# Designing a minibinder for a Shewanella YchJ-like protein

The target was the YchJ-like middle NTF2-like domain-containing protein from Shewanella.

Target sequence, possibly a single domain: MPNNLKIVCPCGHKVQDPPLLYQACCERFHSNALKANSPEQLMRSRYAAFVLHLYDYLIATHHPEFLQGLTANTLAQSPETHWLSLEVMSSSSTDLDGKVEFQAWYKDDSGINAIHEISDFQCIGGQWLYTQGEQFDAIFPKRNQTCLCGSGKKFKQCCL

Starting binder: MRELLERFKFLLFSFKSEEVGDGYSLLSFHGRDSKGRDYWVVVLLDEDGNIIDVVEVYPRRRRR

Here is the predicted structure of the unmutated complex.
């Protein structure tokens, strides 16, 4: 379980200014107090779980027919990643299935890059579950656009 | 091999696995190295989900 951290939620959901703290945002899903109501909400909660290393949550929200041998132990073997932010580009759903297109931004030895994915979701028994996705090349912001880290600075003056 | 696995943690967002009998599974995912180059990676999982071997690693061509 995540500790009582007073951090801005990693998911990047901005329903108000200032952004919500983790306790008022994704912790509600990670603690099982609430279930995600949409594919986008689930995707944001899963991204936050990746950032916070909450692997049991990732397994519990992954459609079991798509896991096929994957476990929390497998995910725990991942090396550390320096995540910067989550950019949700679009989302759509019916009552039973949905798609979310996103870029999860990170920094490594080569600089800044993203996992750009269109993820598929299914709603089973009132619960949204991740199934699978397809990855694409990252789409980078222009140098004068707002920085990916959420600082409010221009990209060229912050993370470039 | 271990160095390559460290490069590929980013792709555990999106992966496919397939049970292959006797408690083993193959996990396929797209990996990126520190220079941003894409790879196709296949690893072997044991029945406890431990990564016990890297079966295939080869460059993935860019989409454009």
């Amino acid at each position: 379980m995540p500790n009582n951290l007073k951090i801005v939620c990693p998911c990047g959901h901005k329903v108000q200014d200032p952004p919500l703290l983790y306790q008022a945002c994704c912790e509600r899903f990670h603690s099982n107090a609430l279930k995600a109501n949409s594919p986008e909400q689930l995707m944001r909660s899963r991204y936050a779980a990746f950032v916070l290393h909450l692997y049991d949550y990732l397994i519990a929200t992954h459609h079991p027919e798509f896991l096929q041998g994957l476990t929390a132990n497998t995910l725990a073997q991942s090396p550390e990643t320096h995540w910067l932010s989550l950019e949700v580009m679009s989302s759509s759903s019916t009552d039973l299935d949905g798609k979310v297109e996103f870029q999860a931004w990170y920094k490594d030895d080569s600089g800044i890059n993203a996992i750009h994915e269109i993820s598929d979701f299914q709603c089973i028994g009132g619960q949204w579950l991740y199934t699978q996705g397809e990855q694409f090349d990252a789409i980078f912001p222009k140098r004068n656009q707002t920085c990916l880290c959420g600082s409010g600075k221009k990209f060229k003056q912050c993370c470039l | 091999m271990r160095e390559l696995l460290e490069r590929f943690k980013f792709l555990l967002f999106s992966f496919k696995s397939e049970e292959v009998g006797d408690g083993y599974s193959l996990l396929s995912f797209h990996g990126r190295d520190s220079k941003g180059r894409d790879y196709w990676v296949v690893v072997l999982l044991d029945e406890d989900g431990n990564i016990i071997d890297v079966v295939e690693v080869y460059p993935r061509r860019r989409r454009r």

All structures and binding changes here were computed predictions, not measurements.

## The binder's loops and strands

Step 1 combined S34N and G49L in the binder. S34 had grazed the target's D109 and S110, while G49's backbone hydrogen-bonded to the target's T74 and Q77. Next to the starting baseline, the variant was predicted to bind worse. No reliable pose emerged. Leucine may have crowded a close backbone contact, though S34N could have contributed.

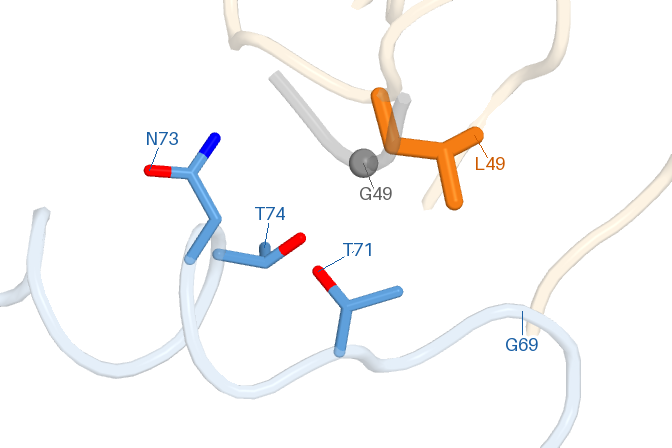
G49L near the target's N73 and T74, with the old side chain gray, the new one orange and target residues blue. Here and below, any dashes link polar atoms that lie close in one sampled model; the text goes by what most predictions agree on, which may be fewer bonds.

Step 2 made F10Y, S17A, E19R and L45F. On the target, F10 had rested against T81, Y106 and I115, S17 had hydrogen-bonded to the L67 and Q68 backbone, E19 had touched Q68, and L45 had touched T74. The computed binding call was a gain, making this the baseline. Y10 only brushed T81, A17 and R19 lay against Q68, and F45 reached the target's G69 and L70 as well as T74. The larger ring plausibly covered more surface, but no substitution was tested alone.

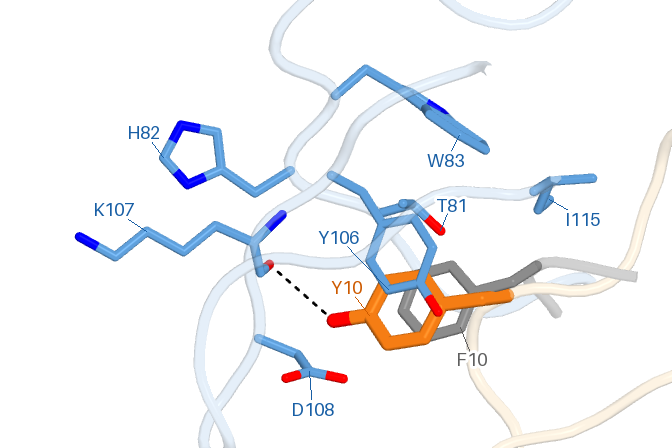
F10Y with the target's T81, Y106 and I115.

Step 3 paired F13L with S34K. F13 had sat in a hydrophobic target pocket of M43, Y47, F50, W83, F102 and I115, its backbone bonded to Y130, while S34 lay at the edge of the interface. The variant performed better than the baseline in the prediction, and both substitutions were kept. L13 retained the target's F50, W83 and I115, K34 still only grazed the target, and the binder's W40 picked up the target's Q135. Leucine may have fitted more comfortably, although the credit could not be divided.

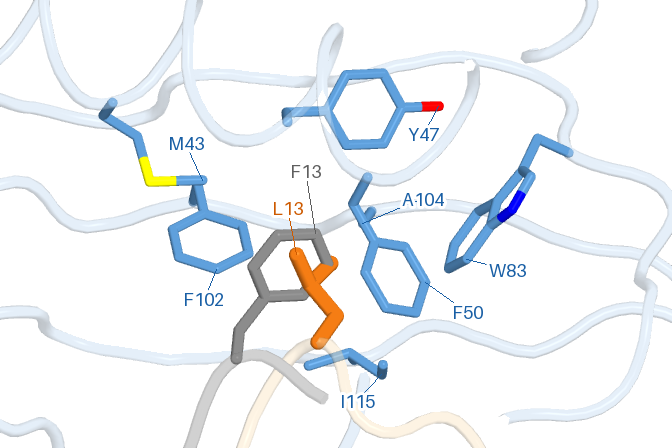
F13L among the target's Y47, F50, W83 and I115.

## The loop against the target's W83

Step 4 introduced L11M, L13Y, A17H and E18D. L11 had contacted the target's T81, W83, Y106 and I115, L13 had occupied the pocket, and A17 and E18 had skimmed the target's Q68. The set seemed to diminish predicted affinity sharply. Its placement was uncertain. Burying a tyrosine hydroxyl could have been costly, but the other substitutions were suspects too.

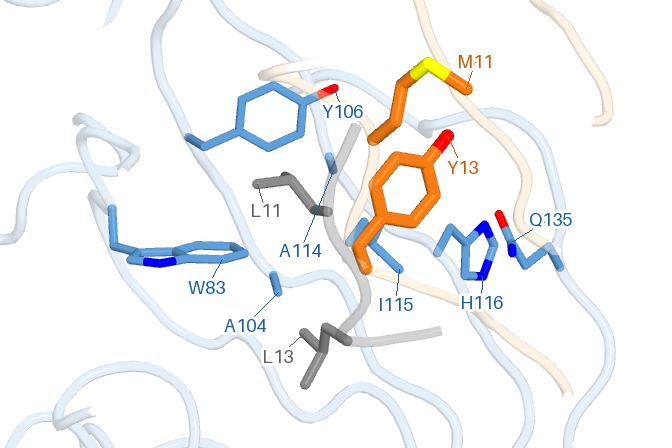
L13Y and L11M laid onto the earlier design's pose, near the target's W83, Y106 and I115.

Step 5 tried K9N alone. K9 had hydrogen-bonded to the target's E80 backbone and leaned on its D108. The variant was predicted to bind better and became the baseline. N9 hydrogen-bonded directly to D108, and the binder's R60 gained a bond to the target's F136 backbone. A short amide apparently suited this acidic loop better than a long, flexible lysine.

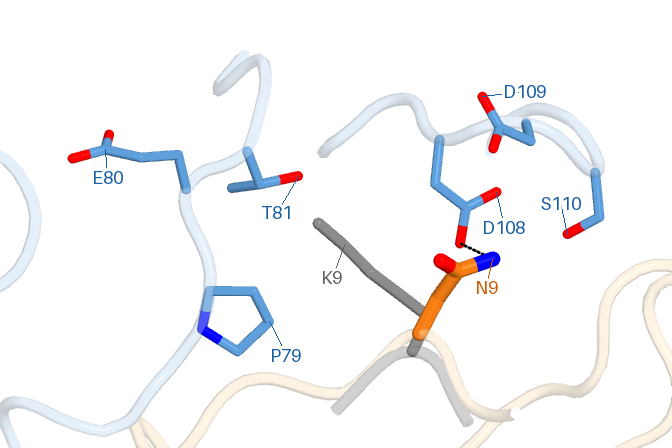
K9N beside the target's E80 and D108.

## The pocket and its polar neighbours

Step 6 combined S14F and G49N. S14 had hydrogen-bonded to the target's E117 and Q135, and G49 to its T74 and Q77. The modelled call was a large loss, with no dependable pose. Phenylalanine could not supply serine's side-chain bonds, and asparagine added bulk at the glycine, so either might have been responsible.

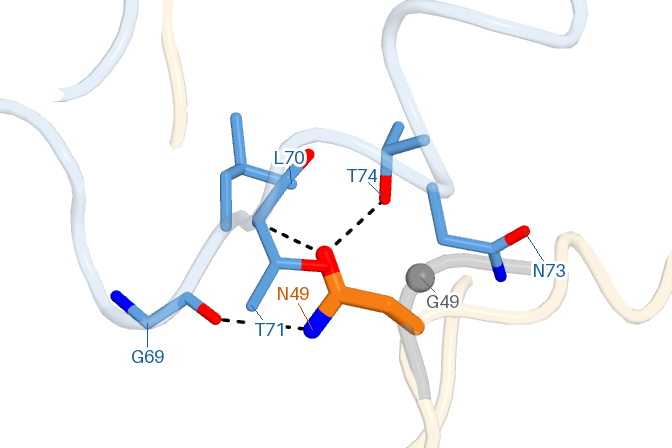
G49N near the target's T71, N73 and T74.

Step 7 made L13I, R19L, D33A and D48E. L13 had lain in the pocket, now also touching the target's Y47. R19 and D48 had bonded through their backbones to the target's Q68 and N73 respectively, and D33 had brushed its S110. The variant performed far worse in the prediction. With no trustworthy complex, the cause stayed unclear.

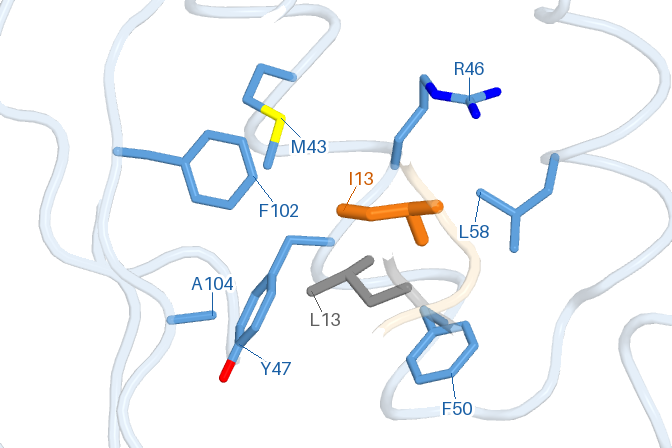
L13I near the target's Y47, F50 and F102.

Step 8 brought R2T, L12V, L13I and A17H. R2 had hydrogen-bonded to the target's Q77, and L12 had nestled against its L75 and S78, with a backbone bond to S78. L13 had held the pocket, and A17 had skimmed the target's L67 and Q68. Predicted affinity fell steeply, and the pose was unresolved. Valine and isoleucine branch close to the backbone and may have strained the loop, though neither was isolated.

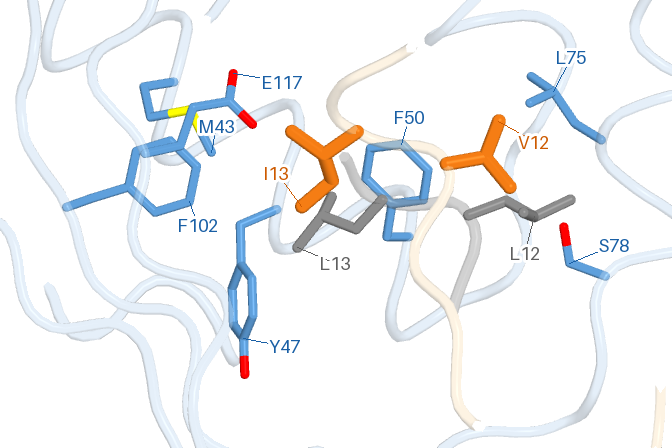
L13I and L12V with the target's F50, L75 and S78.

Step 9 tested R2L, L13P, D48N and R61K. On the target, R2 had bonded to Q77, L13 had filled the pocket, D48's backbone had met N73, and R61 had grazed D137. This variant was expected to bind far worse and could not be placed reliably. Proline's short reach and restricted backbone offered one possible explanation.

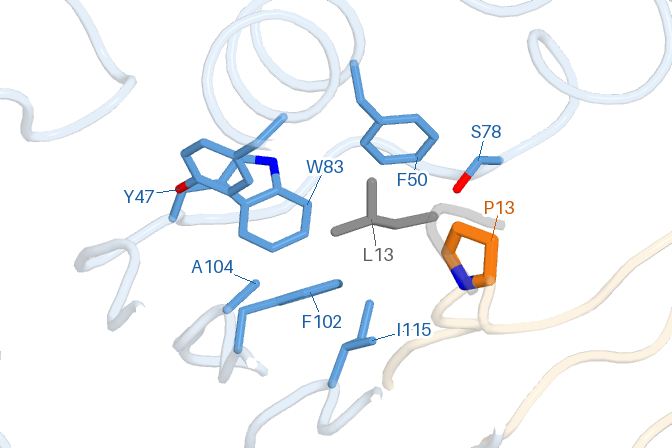
L13P laid onto the earlier design's pose, near the target's Y47, F50 and W83.

Step 10 paired L12M, at the leucine against the target's L75 and S78, with G49Q, at the glycine bonded to its T74 and Q77. The computed call was a large loss, without a credible pose. Every variant replacing G49 had fallen behind, suggesting a need for glycine's small size or flexibility, but each also carried another substitution.

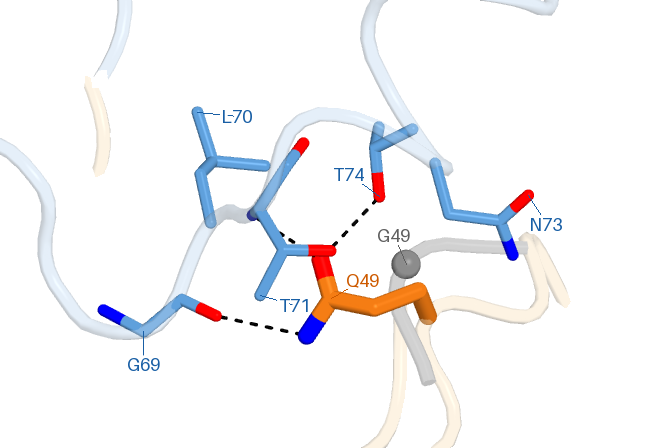
G49Q near the target's N73 and T74.

## The binder's second strand and nearby loop

Step 11 made G31A in the binder's second strand, where glycine had no steady target contact. The variant performed far worse in the model. Alanine made no steady contact either, yet the binder's L12 lost its backbone bond to the target's S78. Local contacts did not explain the drop, though the added methyl may have disturbed the binder's own packing.

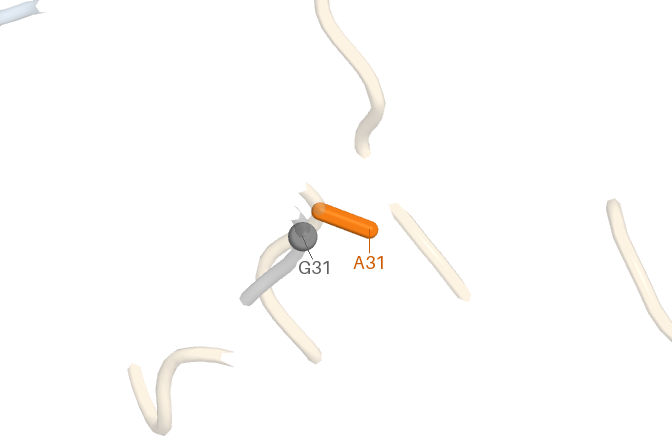
G31A, with no target residue close enough to be drawn.

Step 12 tried Y10F. In the baseline, Y10 had hydrogen-bonded to the target's Q77 backbone and rested on its P79. The substitution seemed to diminish predicted affinity. F10 lay along the target's Q77, S78 and P79 without that bond, and L12's bond to S78 also vanished. The tyrosine hydroxyl probably helped position the loop.

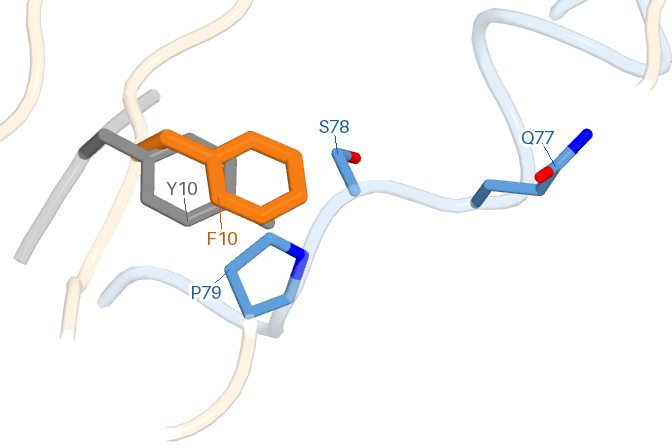
Y10F against the target's Q77, S78 and P79.

Step 13 introduced S25L, where serine had hydrogen-bonded to the target's Q68 backbone. The variant was predicted to bind far worse, and no convincing pose formed. Leucine likely removed a polar anchor while crowding the target's loop.

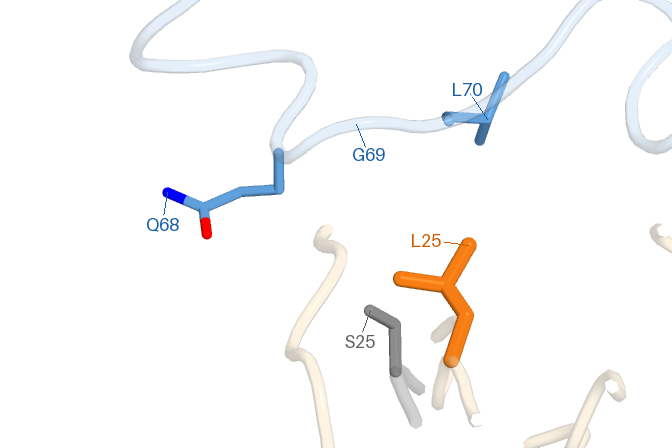
S25L beside the target's Q68, G69 and L70.

## Facing the target's strands and hydrophobic patches

Step 14 tested S14E, replacing the serine bonded to the target's E117 and Q135. The modelled call was a large loss, leaving the binder's position uncertain. A longer, negatively charged side chain beside E117 probably brought both crowding and repulsion.

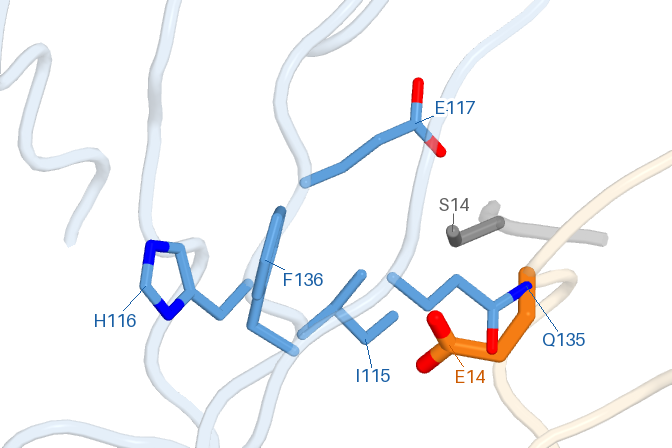
S14E laid onto the earlier design's pose, near the target's E117 and Q135.

Step 15 made F15L, where the ring had pressed against the target's H62, L70 and L75. The variant performed far worse in the prediction. L15 kept those neighbours, but contacts shifted elsewhere, and the binder's L12, W40 and R60 lost their links to the target's S78, Q135 and F136 respectively. Leucine may have underfilled the site and let the binder slip.

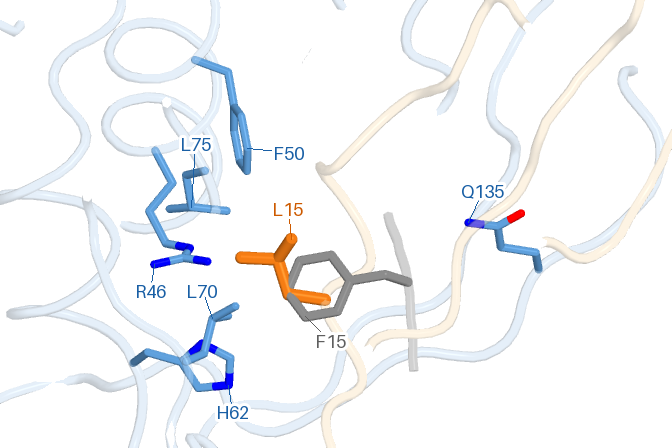
F15L among the target's H62, L70 and L75.

Step 16 tried L11P, at the leucine touching the target's T81, W83, Y106 and I115. It seemed to enhance predicted affinity and joined the baseline. P11 kept only the aromatic partners, W83 and Y106. Proline often packs well against aromatic rings, and it may also have stiffened the loop in a useful shape.

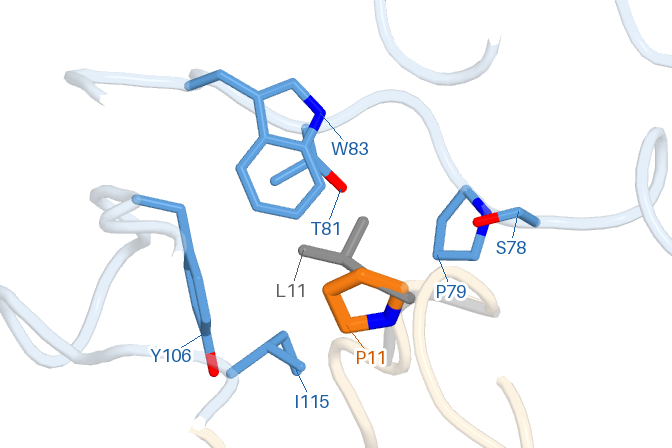
L11P beside the target's W83 and Y106.

Step 17 made S14V, again at the serine bonded to the target's E117 and Q135. The variant was predicted to bind worse. V14 touched both residues and the target's I115 but made no hydrogen bonds. Losing the hydroxyl apparently outweighed a new salt bridge between the binder's K34 and the target's D109.

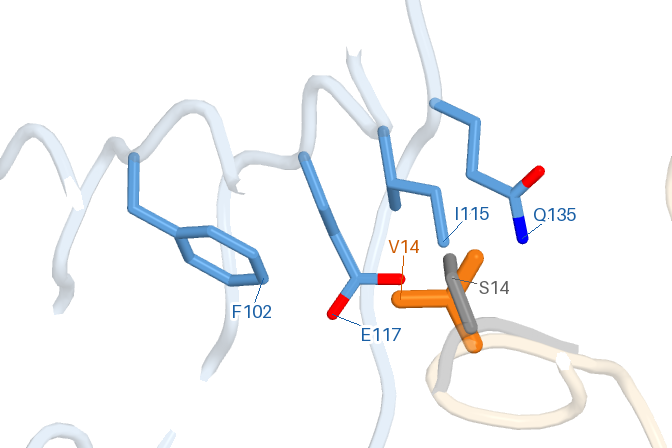
S14V with the target's I115, E117 and Q135.

Step 18 tested R32L. R32 had hydrogen-bonded to the target's S110 and I112 backbone and leaned on its N113. The computed call was essentially no change, so arginine stayed. L32 kept only the N113 contact, suggesting that those bonds contributed little.

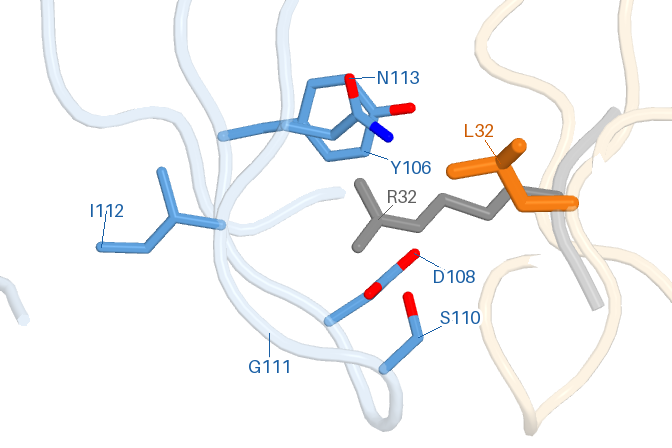
R32L near the target's S110, I112 and N113.

Step 19 paired L13M, at the pocket leucine, with S14K, at the serine bonded to the target's E117 and Q135. The variant performed far worse in the model. M13 reached further, to the target's F102 and A104, while K14 touched its I115 and Q135 without pairing with E117. The binder's N9 and L12 also lost hydrogen bonds, and F15 left the target's H62. The longer side chains may have displaced the loop, though their effects could not be separated.

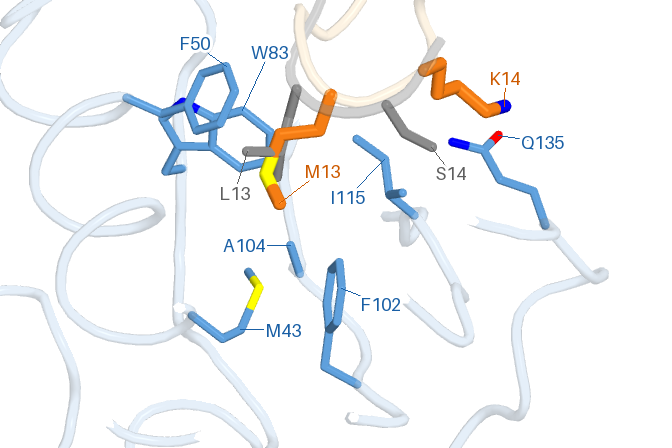
L13M and S14K with the target's F50, F102, I115 and Q135.

## What this target wants

The best design came from step 16 and carried K9N, F10Y, L11P, F13L, S17A, E19R, S34K and L45F. It was predicted to bind far better than the start, with a confidently modelled interface.

Final binder: MRELLERFNYPLLSFKAERVGDGYSLLSFHGRDKKGRDYWVVVLFDEDGNIIDVVEVYPRRRRR

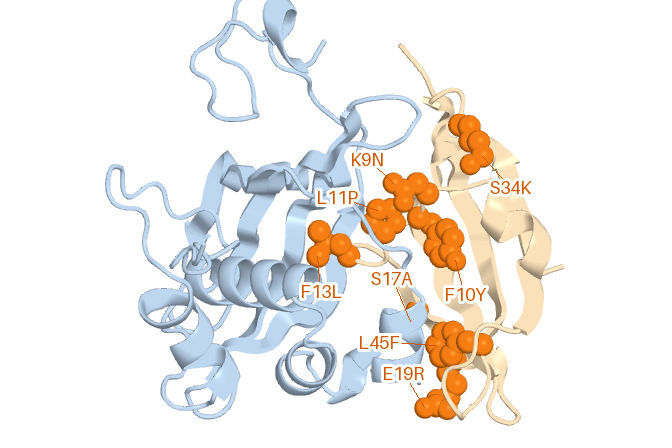
The final complex, with the target pale blue, the binder pale orange and side chains that differ from the start as orange spheres.

The predictions favored an interface built around binder positions 9 to 15. They preferred asparagine at 9 for the target's D108, tyrosine at 10 beside its P79, and proline at 11 against its W83 and Y106. Leucine suited 12, against the target's L75, and 13, in the hydrophobic pocket, although alternatives at both were tried only in combinations. Position 14 called for a small hydroxyl facing the target's E117 and Q135, and position 15 for an aromatic ring against its H62, L70 and L75.

Outside that loop, the predictions favored the binder's S25 for the target's Q68 backbone and glycine at 31. Less certainly, they supported phenylalanine at 45 and glycine at 49, both near the target's T74, while position 32 tolerated leucine. They argued against replacing either anchoring serine with a larger or charged residue, adding side chains at those glycines, or shrinking the ring at 15.